An aspartate on a helix of the Acinetobacter cystatin domain-containing protein offers a negative charge to an approaching binder. The site around it spans helices, loops and strands, mixing charged side chains with hydrophobic ones. The binder here is an antibody Fv.

Target sequence: MRLSIIGALAVAMTVLVKDKAVKCKKFELTDVSSGELIAARTLATEGQYFAIHEMVAKIQLIDDKGNKYQVTYEMLADTSSANFKKFEEMDYELQLKLNAESLENPSS

Starting design: VH: QITLKESGPTLVKPTQTLTLTCTFSGFSPHLTVLQVSWIRQPPGKALEWLASIYFDDRKLYNPSLKSRLTVTKDTSKNQVVLTMTNMDPVDTATYYCARMRDMNLVYWGQGTLVTVSS VL: DIQMTQSPSSLSTSVGDRVTITCRASQDVEDFVAWYQQKPGKAPKLLIYDADELQSGVASRFSGSGSGTDFTFTISSLQPEDVATYFCQQDYDFEFTFGQGTKLEIK

Predicted starting complex, target first:
């Protein structure tokens, strides 16, 4: 089971599902394996940023009904920089949780 | 600063095919994300949406005009192209391209007036 | 398709006055309504999205409200530079439709 954290977008993002727009105001950021990060980096073509591909591997958008949607490189590259800052903040918080769980196992 | 510019003929004859190009400029050479809507405005009338193209190459068309419209993109040139067949004098309008961000039409070109007359 | 009906079609008022423009959708569009300003010879400019969200860089005297079928656009204190035509737009079903516009003038 992987740790994840729920965050709020600074600006709502929209996902196309068939012929409908779905607005998402939240996202889930999930820890990924080192192999998944390497695989994400190999997707980068000339001129693309590894950091965005890595974030794509971690994020799903969440609609008001709790449904989750995959993001694409283009969605993250085109969205507001305020949203990307939110992704980075939640990734930092997730790393703090992971470190705390790995270091604090004293009483069992 | 990101800008959009519409280019193409300003005068076409009835039954001819109109081809308009929307070019992005004033930005990073790595801008491969093109989500664009084409909107027209007949003189003194309301805006009318024509077509949209998304970064996953999905295309949507105004149903009343769908048989006449084709939209394509060339991300290597930062261009989106609209083709509209069988032009008629009622199609005289200013044609705009607008860049979508999160589905909002945030950045608009200046528009180009296309006149359809004999 | 979803029709957007604006009222009034034109409005003449004084600097400093509150301006109210309404838009009615032919069906429930939730909060998927945007408002645009268009000055003569220029492209539209986005002011409000999602019915009540102010676009970045837009003056705070502009606001929007509503949900479902009835929407309102407000200028709290009219300025000389606000002379323009204003449009509502729905983006509920990706087949965007626009109101016919409201021409705003200063007496």
């Amino acid at each position: 089971m992987r740790l994840s954290i729920i965050g709020a977008l600074a600006v709502a993002m929209t996902v196309l599902v068939k012929d409908k727009a779905v607005k998402c105001k939240k996202f889930e950021l999930t820890d990924v394996s080192s192999g998944e990060l390497i695989a994400a980096r190999t997707l980068a073509t000339e001129g693309q940023y590894f950091a965005i591909h890595e974030m794509v591997a971690k994020i799903q958008l969440i609609d008001d009904k709790g449904n989750k949607y995959q993001v694409t490189y283009e969605m993250l590259a085109d969205t507001s920089s305020a949203n990307f800052k939110k992704f980075e903040e939640m990734d930092y918080e997730l790393q703090l949780k992971l470190n705390a769980e790995s270091l604090e196992n004293p009483s069992s | 600063q990101i800008t959009l510019k519409e280019s193409g003929p300003t005068l076409v004859k009835p039954t001819q095919t109109l081809t308009l190009t929307c070019t992005f400029s004033g930005f990073s050479p790595h801008l491969t994300v093109l989500q664009v809507s084409w909107i027209r405005q007949p003189p003194g009338k309301a805006l009318e949406w024509l077509a949209s193209i998304y970064f996953d190459d999905r295309k949507l068309y105004n149903p009343s005009l769908k048989s006449r419209l084709t939209v394509t993109k060339d991300t290597s040139k930062n261009q989106v192209v609209l083709t509209m067949t069988n032009m008629d004098p009622v199609d005289t309008a200013t044609y705009y391209c607008a860049r979508m961000r999160d589905m909002n039409l945030v950045y608009w070109g200046q528009g180009t007036l296309v006149t359809v007359s004999s | 398709d979803i029709q957007m009906t604006q009222s009034p079609s034109s409005l003449s008022t004084s600097v400093g006055d509150r301006v109210t423009i309404t838009c009615r959708a032919s069906q429930d569009v939730e909060d998927f309504v945007a408002w645009y300003q268009q000055k003569p010879g220029k492209a539209p400019k986005l002011l409000i999205y999602d019915a009540d969200e102010l676009q970045s860089g837009v003056a705070s005297r502009f606001s929007g409200s509503g949900s479902g079928t009835d929407f309102t656009f407000t200028i709290s204190s009219l300025q000389p530079e606000d002379v323009a035509t204003y449009f509502c737009q729905q983006d509920y079903d990706f087949e965007f439709t626009f109101g016919q516009g409201t021409k705003l003038e200063i007496k």

Numbering is sequential along each chain, and binder residues carry the prefix VH or VL. The aspartate is target D78, which forms a salt bridge with VH R99 in the starting design. All structures and outcomes are computed, so statements about binding describe the predicted quality of an interface and rest on no experiment. Each mutant is made from, and compared with, the best design so far, called the incumbent.

## Mutant 1

What do VH H30D and VH R58F do to the starting design?

Result: Computed binding goes down. Originally VH H30 rests against target G47, while VH R58 touches target L16 and K18 and hydrogen bonds to the K18 backbone. Phenylalanine cannot supply that bond, which may contribute, but the mutant has no reliable modelled position to inspect. The starting design stays.

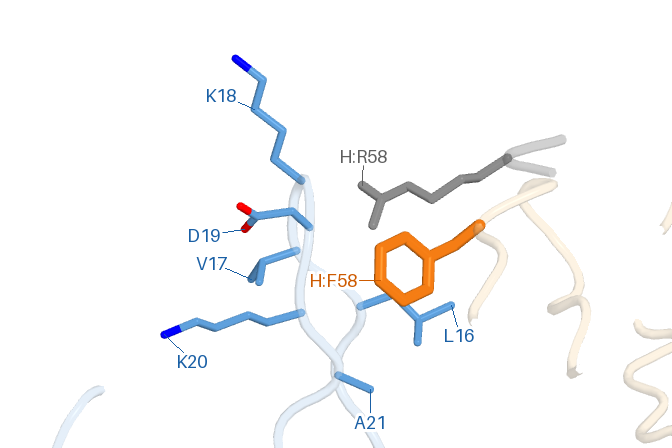
VH R58F near target L16, K18 and D19, with the old side chain in gray, the new one in orange and target residues in blue. Each close-up shows one of several predicted models, with close polar atoms joined by dashes; the text goes by what most predictions agree on, which may be fewer bonds.

## Mutant 2

How does the design fare with VH H30Y, F55T, M103D and V106D?

Result: It is predicted to bind worse, and the replacements are dropped. In the incumbent, VH H30, F55 and M103 meet target G47, E74 and T14, respectively, while VH V106 makes no lasting contact. The new complex is too uncertain to read. Putting a charge where methionine packed could be costly, though no single replacement can be blamed.

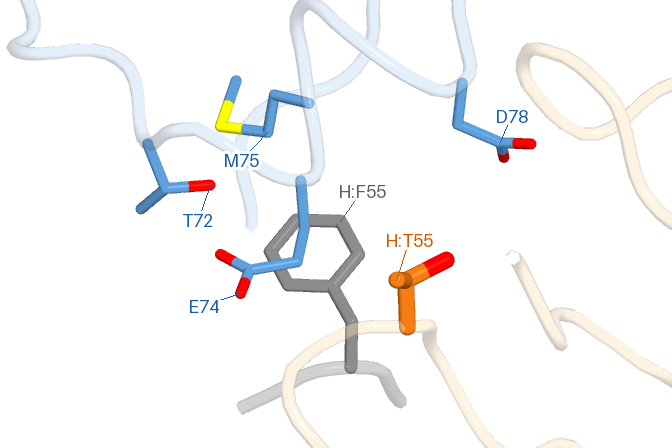
VH F55T with target T72, E74, M75 and D78.

## Mutant 3

What follows from pairing VH R99Y with VL F32Q?

Result: Predicted affinity decreases, so the incumbent stands. Tyrosine lacks the charge that VH R99 offers target D78, and glutamine lacks the ring that VL F32 lays against target K23. Either loss could matter, and the mutant cannot be placed on the target with confidence.

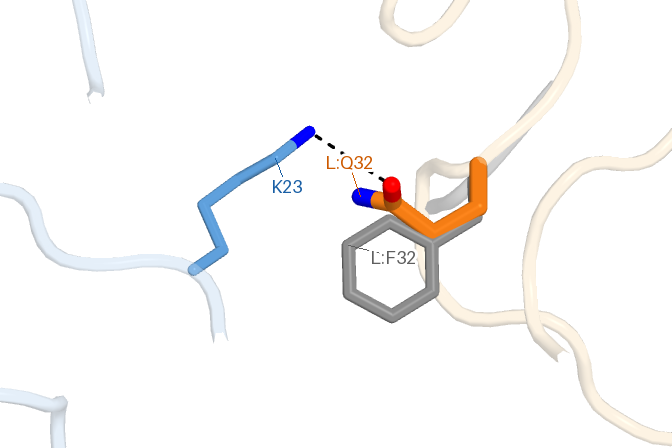
VL F32Q beside target K23.

## Mutant 4

What happens with VH R99N alone?

Result: This mutant is expected to be a weaker binder and is set aside. No dependable bound arrangement emerges. Asparagine is short and neutral, so the likely cost is the salt bridge between VH R99 and target D78.

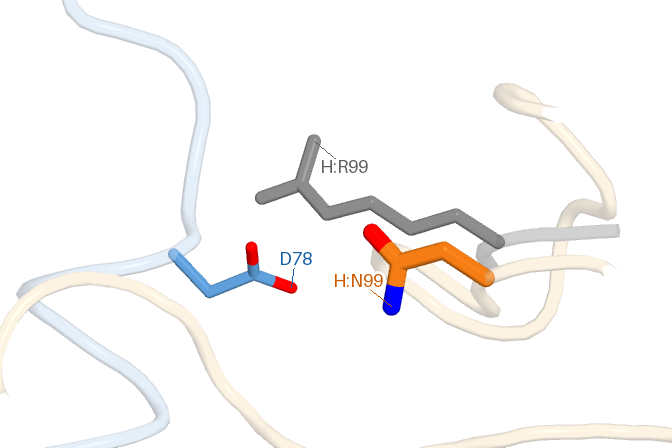
VH R99N beside target D78.

## Mutant 5

How do two methionines, VH D102M and VL F94M, affect the design?

Result: Computed binding goes down, and neither is kept. VH D102 originally lies against target M13, and VL F94 against target L16, D19, K20 and A21. The methionines' contacts cannot be established, which leaves the cause open.

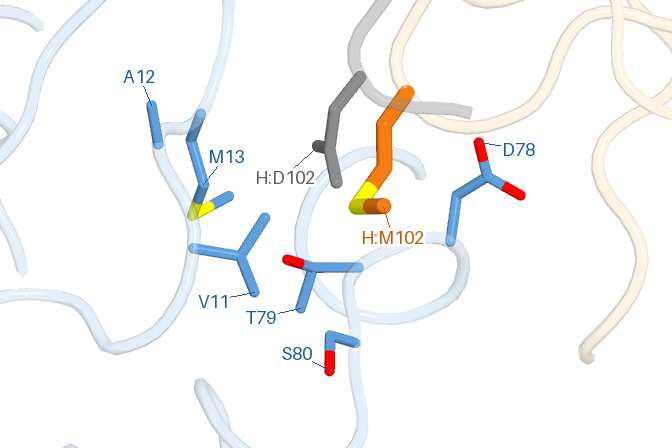
VH D102M with target V11, M13, D78 and T79.

## Mutant 6

What is the effect of VL F94A?

Result: Predicted affinity increases greatly, and this mutant becomes the incumbent. Where phenylalanine met target L16, D19, K20 and A21, alanine only grazes L16 and A21. Elsewhere, VH L31 gains contact with target E74 and D78, VH H30 moves from target G47 to Y49, and VL D50 loses its salt bridge to target K23.

The bulky ring in CDR-L3 may have kept the rest of the Fv from settling. A side chain can touch many residues and still be a poor fit.

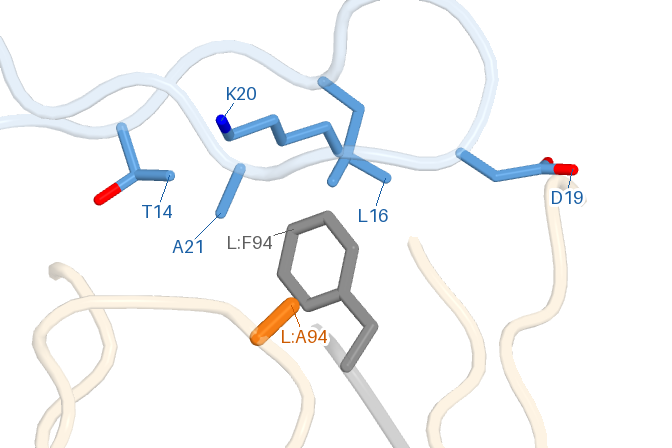
VL F94A with target L16, D19, K20 and A21.

## Mutant 7

What comes of combining VH V33F, R58L and L60A with VL F32K?

Result: The mutant is predicted to bind far worse and is discarded. In the incumbent, VH R58 hydrogen bonds to the backbone of target L16 and K18, VH L60 covers target L16 and D19, and VH V33 brushes target E74. VL F32 meets target A12, K23 and K25.

The mutant yields no trustworthy complex. Plausible costs include the loss of arginine's hydrogen bonds, reduced packing around target L16 and a new positive charge beside the target's lysines.

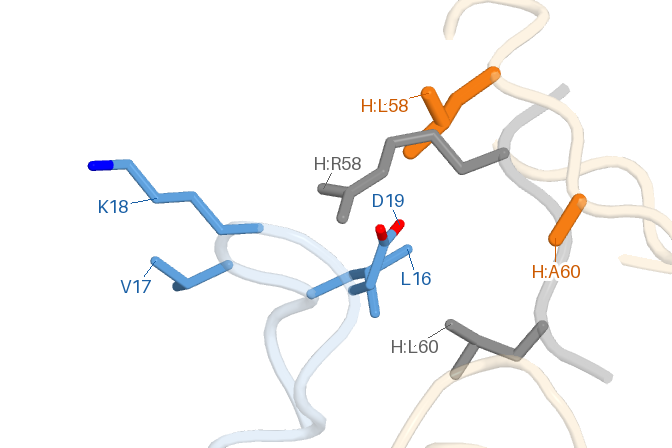
VH R58L and L60A with target L16, V17, K18 and D19.

## Mutant 8

How does VH R99H compare with the incumbent?

Result: Computed binding goes down, so arginine stays. The salt bridge to target D78 becomes a hydrogen bond. VH V33 gains packing against target E74 and D78, and VH F55 against T72, but contacts disappear between VH L31 and target E74, VH F55 and target D78, and VH D102 and target V11. In this setting, a mostly neutral histidine seems not to make up for the charge pair.

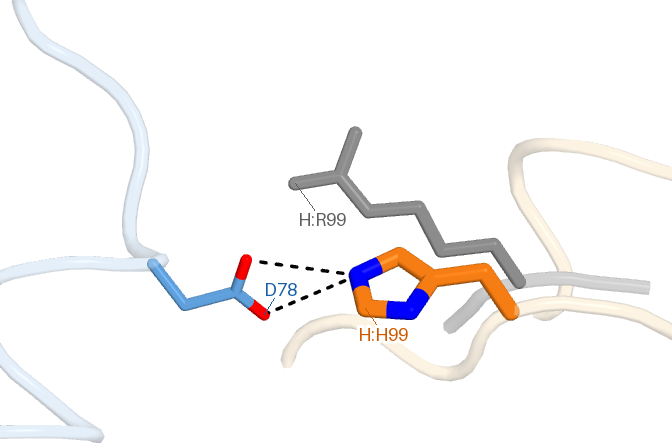
VH R99H beside target D78.

## Mutant 9

What happens when VH G30, S55 and H99 enter together with VL F91, as VH H30G, F55S and R99H plus VL D91F?

Result: The mutant is expected to be a much stronger binder, and all four replacements carry forward. The Fv shifts on the target. VH G30 trades histidine's packing against target Y49 and A77 for a hydrogen bond from its own backbone to target Y73. VH S55 gives up the ring's contacts with target M75 and D78, keeps E74 and hydrogen bonds to T72. VH H99 again hydrogen bonds to target D78. VL F91 only skims target A21, whereas aspartate had a salt bridge and a backbone hydrogen bond with target K23.

Meanwhile, VH R101 gains a salt bridge to target D78, and VH D102 leaves target V11 and T79 to bond with the T14 backbone. The new charge partner for D78 may explain why histidine is now tolerated, but the credit belongs to the whole set.

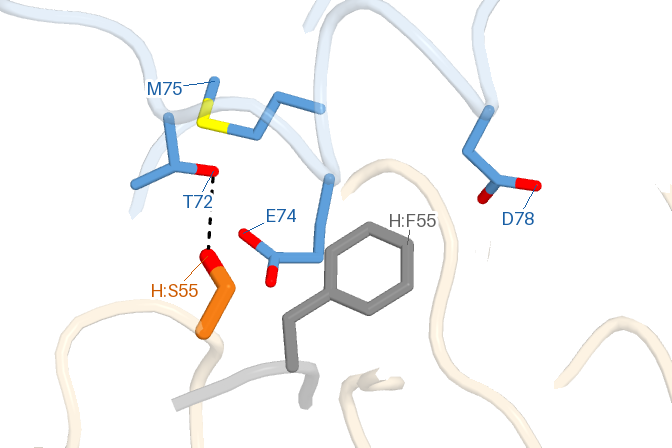
VH F55S with target T72, E74, M75 and D78.

## Mutant 10

Where do VH G30Y, L60F, D102N and M103F take the design?

Result: Predicted affinity decreases, and the incumbent remains. VH Y30 loses glycine's bond to target Y73 and finds no stable partner. VH N102 keeps the bond to the target T14 backbone but no longer packs against M13 or T14. VH F60 adds target D19 to its L16 contact, and VH F103 exchanges target A21 for V15.

VL D93 also comes close to the like charge of target D19, and VH R101 loses its bond to the target D78 backbone. These costs together may outweigh the added packing.

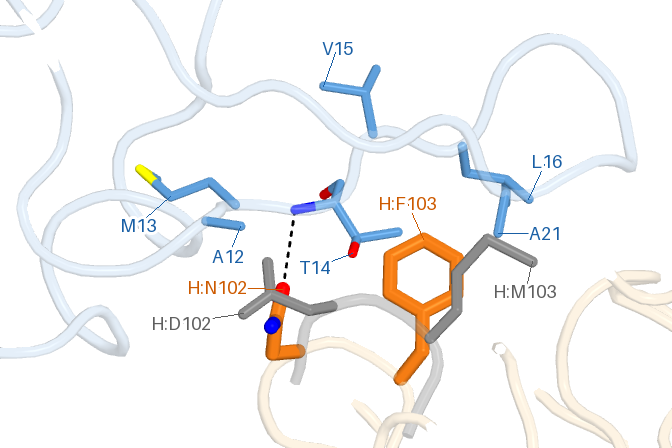
VH M103F and D102N with target M13, T14, V15, L16 and A21.

## Mutant 11

What does VH S55K do next to target E74?

Result: Computed binding goes down sharply, and serine is retained. Lysine lies along target T72, E74 and M75 without forming a salt bridge. Serine's hydrogen bond to T72 disappears, as does the bond from VH R58 to the target L16 backbone. The long side chain probably disturbs how CDR-H2 sits, despite the opposite charge nearby.

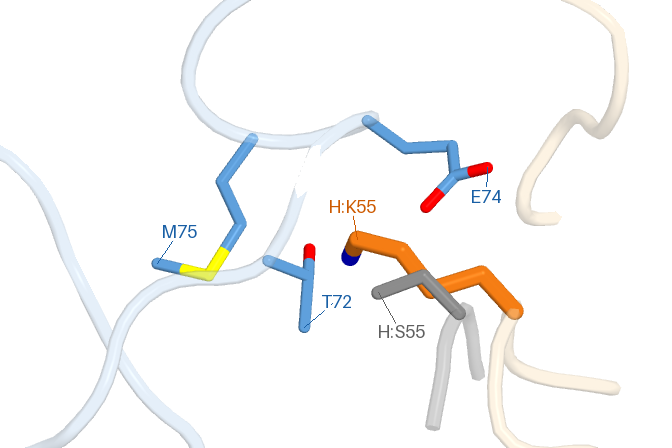
VH S55K with target T72, E74 and M75.

## Mutant 12

How does the interface respond to VL F32I?

Result: The mutant is predicted to bind worse and is not kept. Phenylalanine reaches target A21 and K23, but isoleucine reaches only A21. Among other rearrangements, VH S55 loses its hold on target T72. A flat ring may suit the hydrocarbon stem of target K23 better than a short, branched side chain does.

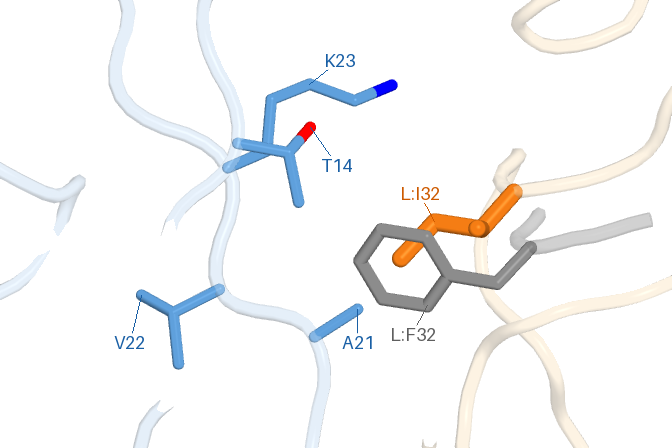
VL F32I with target A21, V22 and K23.

## Mutant 13

What is the joint effect of VH S55T and L60F?

Result: Computed binding goes up, making this the incumbent. VH T55 keeps contact with target E74 but gives up serine's bond to T72, so that bond appears dispensable. VH F60 spans target L16 and D19, where leucine met only L16. VH L31 moves from target E74 to Y49, VH V33 gains target D78, and VL F32 gains target V22.

Broader packing may account for the gain. Neither replacement is tested alone, and each has also appeared in a combination that lowered predicted affinity.

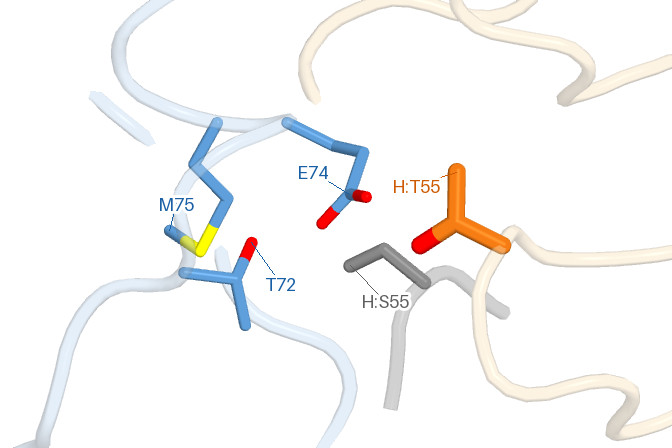
VH S55T with target T72, E74 and M75.

## Mutant 14

What happens when VH G30A and D102E each add a carbon?

Result: Predicted affinity decreases, and both are dropped. VH A30 touches target Y49 but lacks glycine's backbone bond to Y73. VH E102 preserves the contact with target M13 and the bond to the T14 backbone, yet stops packing against T14. VH L31 and V33 also lose their contacts with target Y49 and D78, respectively. One or both loops may have little room for adjustment.

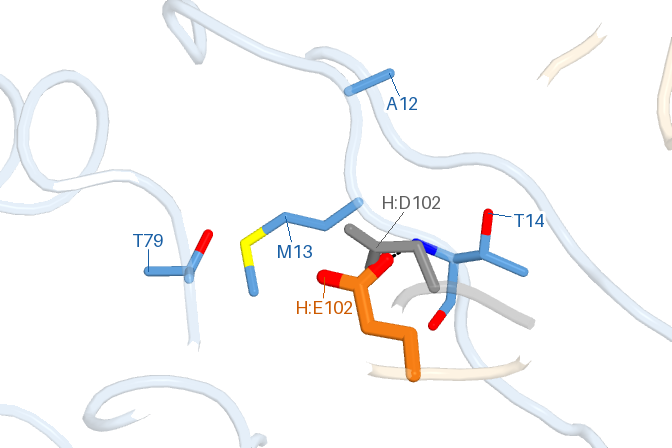
VH D102E with target A12, M13, T14 and T79.

## Mutant 15

How does a larger ring fare in VL F32W?

Result: A weaker binder is expected, so phenylalanine stays. Tryptophan keeps the contacts with target A21, V22 and K23 and adds T14. The contacts do not explain the decline.

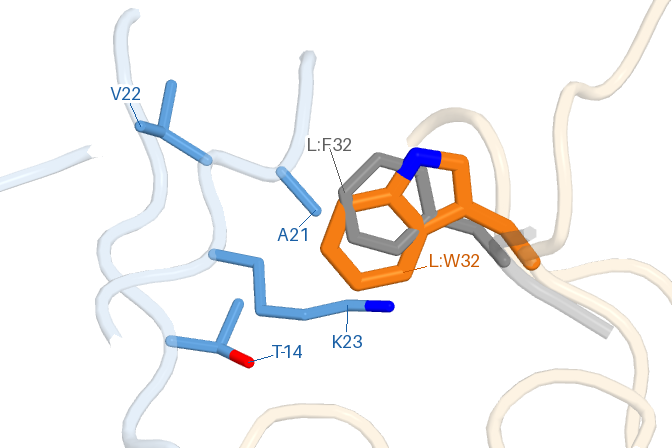
VL F32W with target T14, A21, V22 and K23.

## Mutant 16

What do VH V33T, F60Y and M100Y do together with VL D50G?

Result: Computed binding goes down, leaving the incumbent in place. VH T33 loses valine's packing against target E74 and D78, and VL G50 loses the salt bridge that aspartate makes with target K23 in the incumbent. The bond from VH G30 to target Y73 also goes. VH Y60 keeps target L16 and D19, while VH Y100 hydrogen bonds to target T14, where methionine only brushed D78. The losses seem to outweigh that new bond, though their shares cannot be separated.

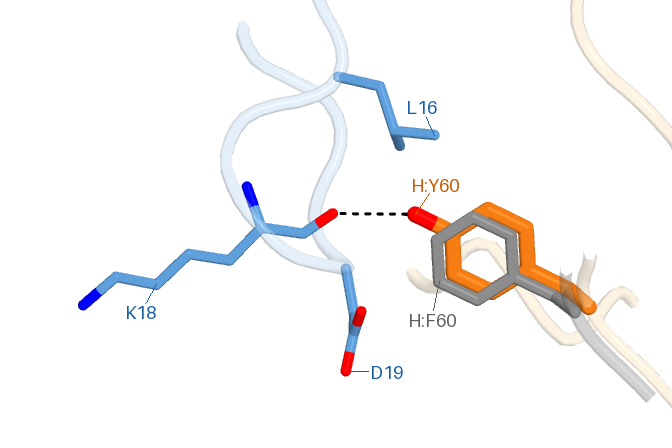
VH F60Y with target L16, K18 and D19.

## What the target wants

The best design overall is mutant 13, which is predicted to bind far better than the start. Relative to the start it carries VH H30G, F55T, L60F and R99H, with VL D91F and F94A.

Final design: VH: QITLKESGPTLVKPTQTLTLTCTFSGFSPGLTVLQVSWIRQPPGKALEWLASIYTDDRKFYNPSLKSRLTVTKDTSKNQVVLTMTNMDPVDTATYYCAHMRDMNLVYWGQGTLVTVSS VL: DIQMTQSPSSLSTSVGDRVTITCRASQDVEDFVAWYQQKPGKAPKLLIYDADELQSGVASRFSGSGSGTDFTFTISSLQPEDVATYFCQQFYDAEFTFGQGTKLEIK

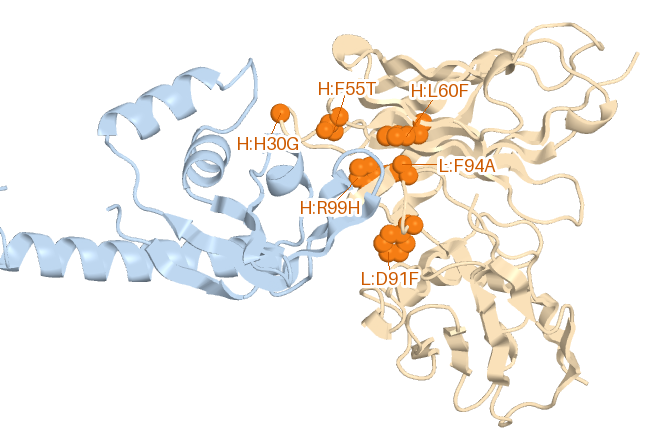
The whole final complex, with the target in pale blue, the binder in pale orange and side chains that differ from the start as orange spheres.

On the helical side of the site, the predictions favor a positive partner for target D78. VH R101 fills that role in the final design, supported by a hydrogen bond from VH H99. Nearby they favor compact residues: glycine at VH 30, whose backbone bonds to target Y73, valine at VH 33 against target E74 and D78, and threonine at VH 55 against E74. These preferences come largely from combined replacements.

Along the strands, the predictions favor surrounding target L16 with the aromatic and hydrophobic VH Y54, F60 and M103, while VH R58 and D102 hydrogen bond to the target backbone. Target K23 is best served by phenylalanine at VL 32 and the acidic VL D31 and D50. The clearest single gain comes from a small side chain at VL 94, where the final alanine pairs backbone to backbone with target D19, as VL Y92 does with target A21.

The predictions argue against leaving target D78 without a charge partner, placing lysine at VH 55, keeping a bulky ring at VL 94, or exchanging VL F32 for isoleucine or tryptophan.